# Swapping side chains on a nanobody against a DUF4367 protein

The target is a DUF4367 domain-containing protein from Clostridiaceae, possibly just one domain of it: MKKNASILLLIALAFTLLACKKDIPEAAYMDFITQLEEMNFSVNAEVTDKDILQGERRWLTVNETEHITVYLYDSGSSMEKDASNIDEGGTGYHNGNDSVEISWVSYPHFYKTDNIIILYVGEDETMIHALEDILGDQFAGYQG

The starting nanobody, numbered sequentially like the target, is: EVQLVESGGGLVQAGGSLRLSCVASGITISLLVLAWYRQPPGNERDWVATIGPTYTTYADSVKGRFTVSRDNAKNTLYLQMNSLEPEDTATYYCWDQRNGIWGQGTLVTVSS

Co-folded model of the target and the binder:
Amino acid sequence: MKKNASILLLIALAFTLLACKKDIPEAAYMDFITQLEEMNFSVNAEVTDKDILQGERRWLTVNETEHITVYLYDSGSSMEKDASNIDEGGTGYHNGNDSVEISWVSYPHFYKTDNIIILYVGEDETMIHALEDILGDQFAGYQG
Amino acid sequence: EVQLVESGGGLVQAGGSLRLSCVASGITISLLVLAWYRQPPGNERDWVATIGPTYTTYADSVKGRFTVSRDNAKNTLYLQMNSLEPEDTATYYCWDQRNGIWGQGTLVTVSS
Repeated sequence: MKKNASILLLIALAFTLLACKKDIPEAAYMDFITQLEEMNFSVNAEVTDKDILQGERRWLTVNETEHITVYLYDSGSSMEKDASNIDEGGTGYHNGNDSVEISWVSYPHFYKTDNIIILYVGEDETMIHALEDILGDQFAGYQG
Repeated sequence: EVQLVESGGGLVQAGGSLRLSCVASGITISLLVLAWYRQPPGNERDWVATIGPTYTTYADSVKGRFTVSRDNAKNTLYLQMNSLEPEDTATYYCWDQRNGIWGQGTLVTVSS
């Protein structure tokens, strides 16, 4: 909600506990979680701090053992821009003048849809197949 | 209430090793992005290494010589520094990205 010194501004600020920030669309993220749950995965999610990628990060624990990171962006174009910074193997990130090599604890698998990037670091074939069913092919990472 | 306390610094000869520790209190580190930075004498603070829940990254100058790790049971971040060079002389800081909190630093001096 946008404002000046009017009563409308004051009401919008009261709502804004609310409103001066970019709202991140969450529909694709919630749909992704719903699809995992419809495949009988249990999902526990928490908001956590940013890391290398620019998106807002969610940490998902799936079936109490596997972990998925979801990065949320304010638009599909913001998502695509950040996704283009990841090299094909998923082990490099290049953002303007910065270049970072990434050492993953297992195999990285990067997927994208709408305004989200999904990262699975692991080897569980059931998880990989489920992600491919929901999201299609990886755009970066280990192709197995 | 969140505190980061570094230790393990000291004087070491070139080619030697040190392990730095960063003990966190008031926050659980297991899902955090944490980093080591260093400030050489008379210079700005430089990034050294970052650790997230599933990855590590290193500055080119320390790759292959330094290893960052964490022990979630001890709520502690480590930096193992091997094959130390005089250019590694600096005050080393741990950093908690979420809270924007620095430790007070620990001095490493590498002599020839």

All structures and binding changes described here are computed, and none has been measured.

1. What does L31->E/T54->P do to the nanobody? Predicted binding is sharply reduced, with no reliable pose. L31 in CDR1 and T54 in CDR2 both rest against target W59, and T54 makes a backbone hydrogen bond with target V105. Proline lacks a backbone NH and glutamate adds charge beside an aromatic ring, so either could be responsible.

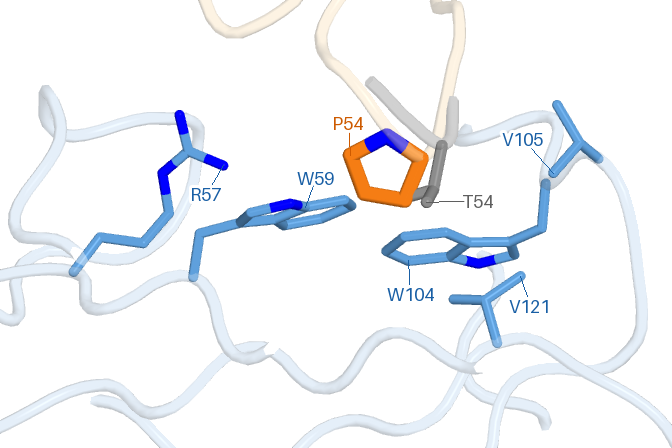
T54->P laid onto the earlier pose near target W59 and V105, with the old side chain gray, the new one orange and target residues blue. Dashes in these pictures mark polar contacts in a single prediction; only those that persist from model to model count as bonds in the text.

2. How does L31->Y fare? Predicted binding is essentially unchanged, so the starting design remains the incumbent. Tyrosine keeps the contact with target W59 and the backbone hydrogen bond to target R57, and also reaches target E46 and T48. The added contacts bring no evident benefit.

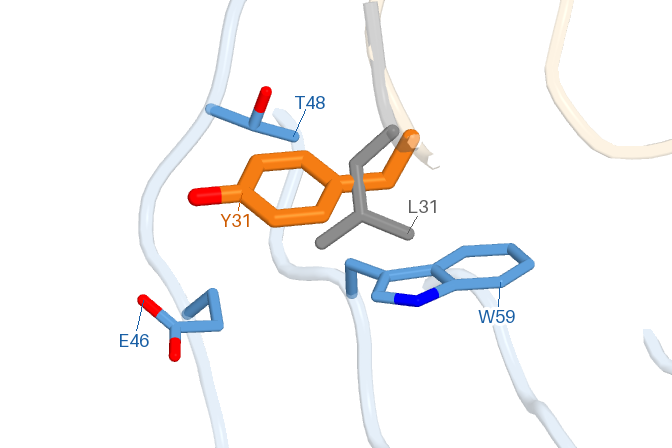
L31->Y near target E46, T48 and W59, with the old binder laid onto the new pose.

3. What about Y55->L in CDR2? The variant is expected to be a much weaker binder and has no dependable pose. The tyrosine lies against target D51, I52, I102 and W104. Leucine is hydrophobic too, but probably cannot cover this patch as a flat ring does.

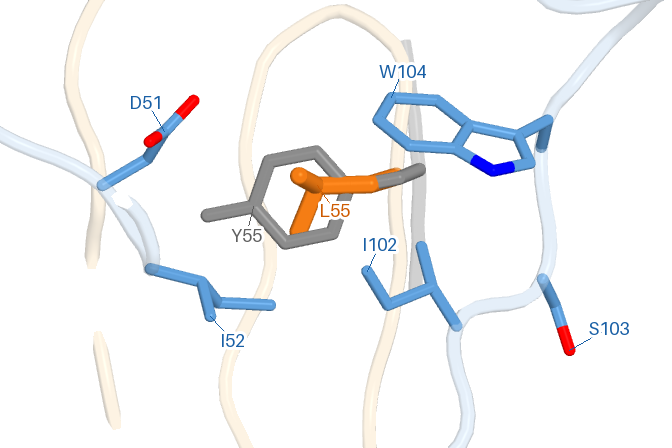
Y55->L with target D51, I52, I102 and W104.

4. And Y55->R? Predicted affinity falls steeply, and the placement is again uncertain. Arginine could in principle pair with target D51, but a flexible, charged side chain seems a poor match for the neighboring isoleucines and tryptophan.

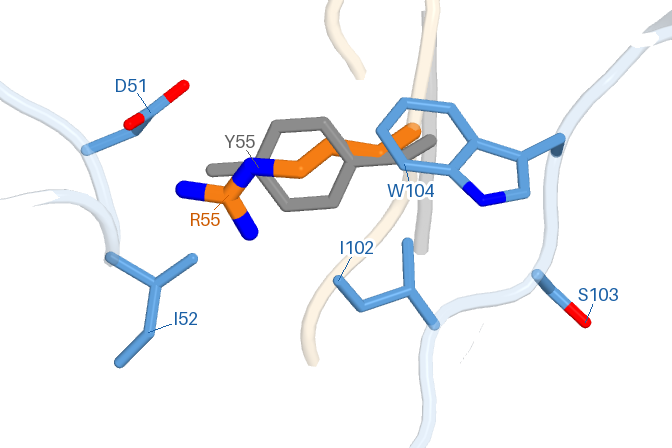
Y55->R beside target D51, I52, I102 and W104.

5. What happens with L31->H/Y55->L? The pair comes out far behind in the prediction, without a credible pose. Leucine at 55 has this effect alone, so we learn little about histidine as a partner for target W59.

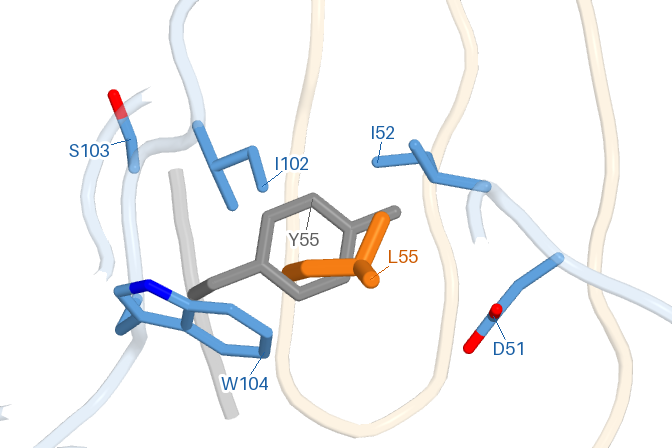
Y55->L and target residues D51, I52, I102 and W104.

6. Where does Y55->A lead? It is predicted to bind far more weakly, and no clear binding mode emerges. A methyl group presumably leaves bare most of the target surface that the ring covers.

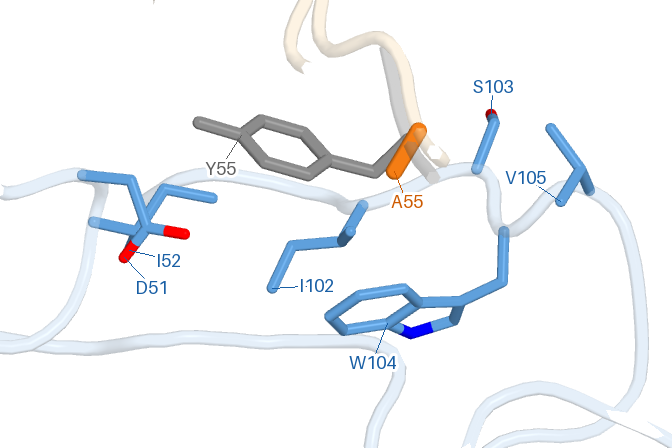
Y55->A laid onto the earlier pose near target I52, I102 and W104.

7. What does T54->Q do? Predicted affinity rises, and this variant becomes the incumbent. Glutamine keeps the contacts with target W59 and V121 and the backbone bond to target V105, which it now lies against as well. Elsewhere, binder R98 in CDR3 gains a salt bridge to target D49, while binder V33 loses its backbone hydrogen bond to that residue. Either the longer side chain or this rearrangement may account for the gain.

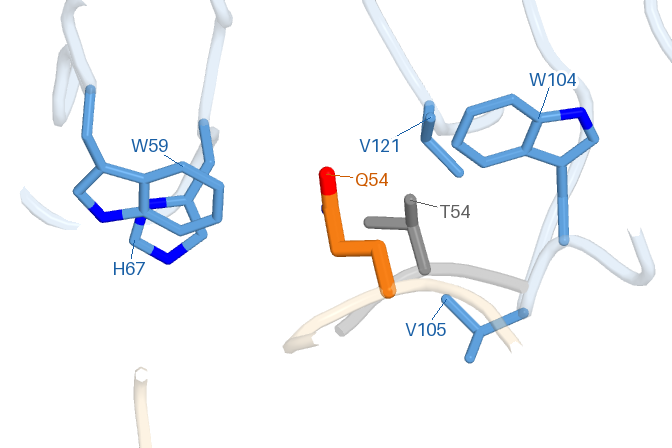
T54->Q with target W59, V105 and V121.

8. How does Q54->T/Y55->W compare? It comes out behind in the prediction, so Q54 and Y55 stay. Tryptophan retains the tyrosine's partners and adds a hydrogen bond to target D51, while threonine touches the same target residues as glutamine. The contacts do not explain the drop, though undoing the previous swap is a plausible cause.

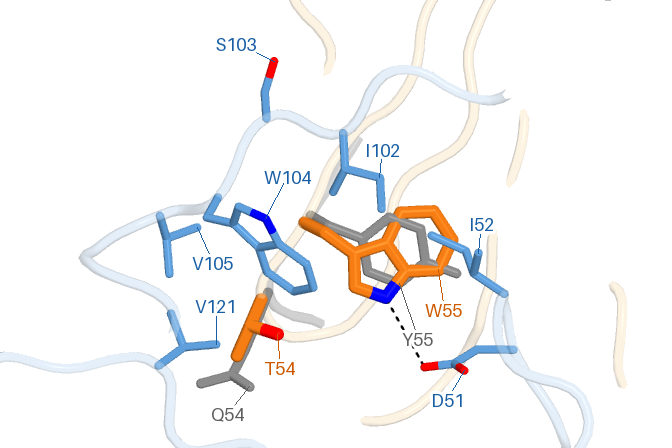
Q54->T/Y55->W with target D51, I102, W104, V105 and V121.

9. What about Q54->Y? Predicted binding is greatly reduced. The tyrosine still meets target W59 and V121, reaches target T69, W104 and L119, and hydrogen-bonds to T69. It keeps the backbone bond to target V105 but no longer rests against it. Perhaps the rigid ring fits with strain, although the contacts alone would not suggest such a loss.

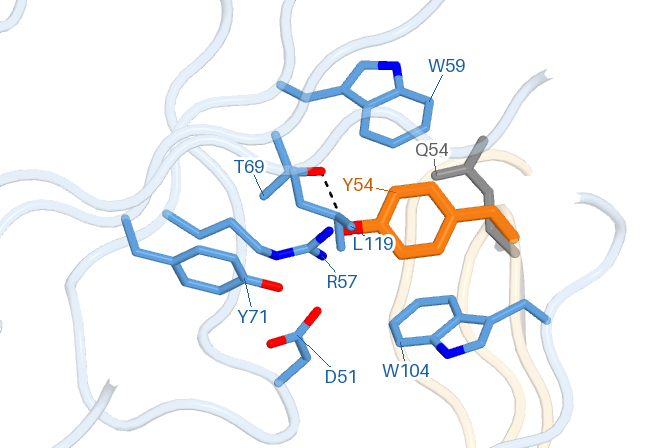
Q54->Y among target W59, T69, W104 and L119.

10. What comes of P53->V in CDR2? This variant is expected to be a stronger binder and takes over as the incumbent. Both residues sit against target W59, so no new partner accounts for the change. Valine may fit the ring better, or let the loop relax once proline's constraint is gone.

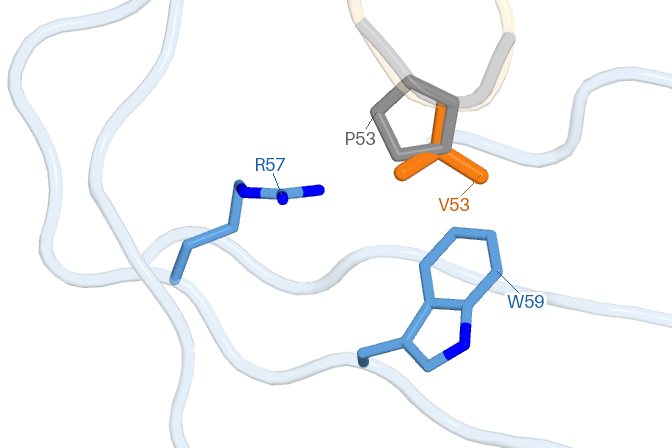
P53->V next to target R57 and W59.

11. How does Y55->D turn out? Predicted affinity falls a long way. Aspartate still touches target I102 and W104, but loses target I52 and puts a negative charge near target D51, which probably repels it. The pose shifts, and new backbone hydrogen bonds from binder L31 and V33 to target T48 and D49, respectively, do not compensate.

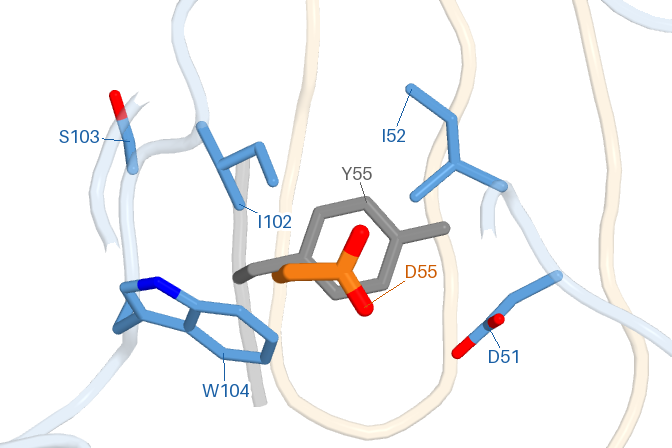
Y55->D with target D51, I52, I102 and W104.

12. What is the effect of Y55->I/R98->Y? The variant is predicted to bind much more weakly and lacks a trustworthy pose. It gives up both the ring at 55 and the salt bridge to target D49. The earlier swaps at 55 make isoleucine a suspect, but the two effects cannot be separated.

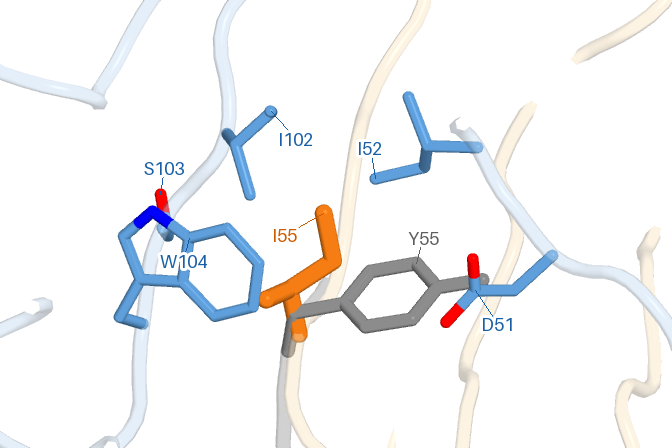
Y55->I laid onto the earlier pose by target I52, I102 and W104.

13. And V33->I/Y55->W? Predicted binding is improved, and both swaps enter the incumbent. In CDR1, isoleucine leans on target D51 as valine did, with one more carbon. Tryptophan covers the same patch as tyrosine and hydrogen-bonds to D51. This variant alone cannot tell us which swap matters.

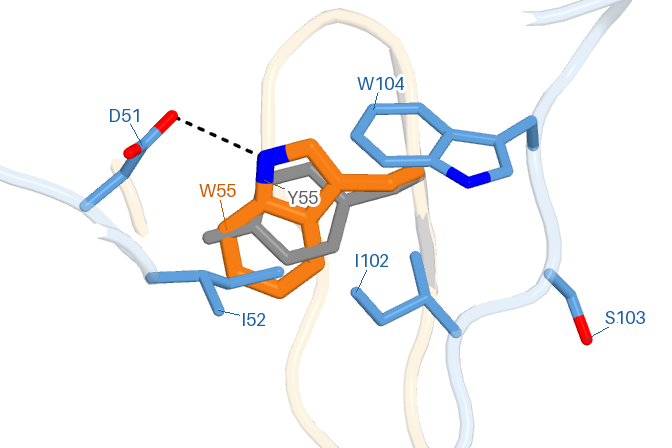
Y55->W against target D51, I52, I102 and W104.

14. What does L32->F/Q54->R bring? It comes out far behind in the prediction, with no reliable placement. Binder L32 only grazes target D49, so phenylalanine might disturb CDR1 itself. Arginine would bring charge and length to the largely nonpolar site at target W59, V105 and V121. Neither swap is tested alone.

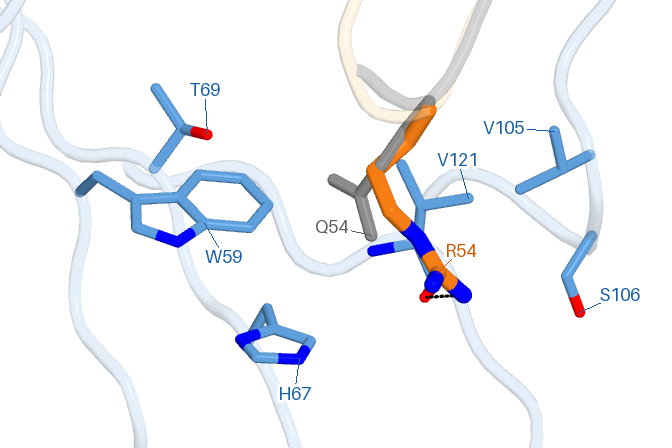
Q54->R near target W59, V105 and V121.

15. What happens with W55->Y? Predicted affinity stays about level, and the incumbent keeps its tryptophan. Tyrosine touches the same target residues without the hydrogen bond to D51, while binder R98 picks up one to target T48. The rings appear interchangeable here, which suggests that V33->I supplies much of the gain in variant 13.

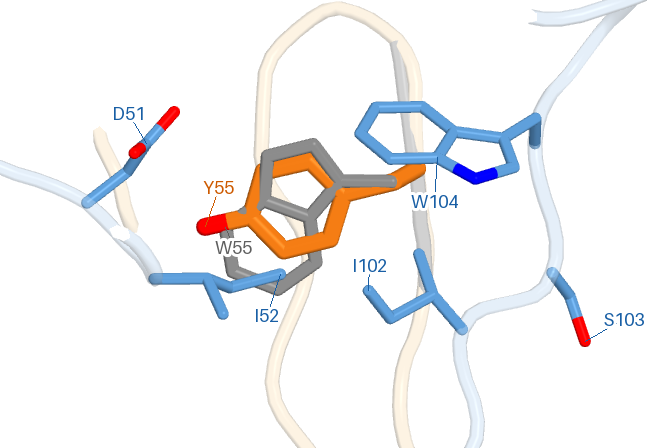
W55->Y with target D51, I52, I102 and W104.

The best design is variant 13, which carries V33->I/P53->V/T54->Q/Y55->W. It has a confidently modelled interface and is predicted to bind far more tightly than the start.

Its sequence is: EVQLVESGGGLVQAGGSLRLSCVASGITISLLILAWYRQPPGNERDWVATIGVQWTTYADSVKGRFTVSRDNAKNTLYLQMNSLEPEDTATYYCWDQRNGIWGQGTLVTVSS

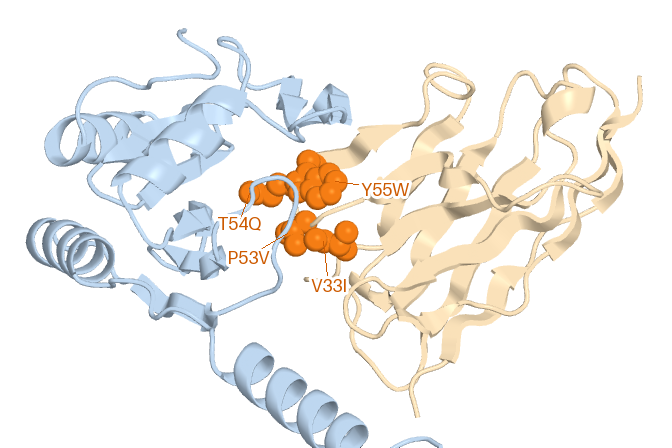
The final complex, with the target pale blue, the binder pale orange and the side chains that differ from the start as orange spheres.

What does this target want? Above all, the predictions favor a large aromatic, tyrosine or tryptophan, at binder position 55, against target D51, I52, I102 and W104. Nearby, they favor valine at 53 on target W59, glutamine at 54 by target V105 and V121, and probably isoleucine at 33 on target D51. Position 31 accepts leucine or tyrosine.

The modelled interface also uses backbone hydrogen bonds from binder Q54 and T56 to target V105 and S103, and binder T57 against target V100 and I102. Binder K63 and R98 form salt bridges with target E101 and D49, and binder Q97 bonds to the backbone of target K50. These look worth preserving, though none is tested in isolation.

The predictions argue against small, aliphatic or charged side chains at 55 and against tyrosine at 54. Proline and arginine at 54 are suspect too, but appear only alongside other swaps.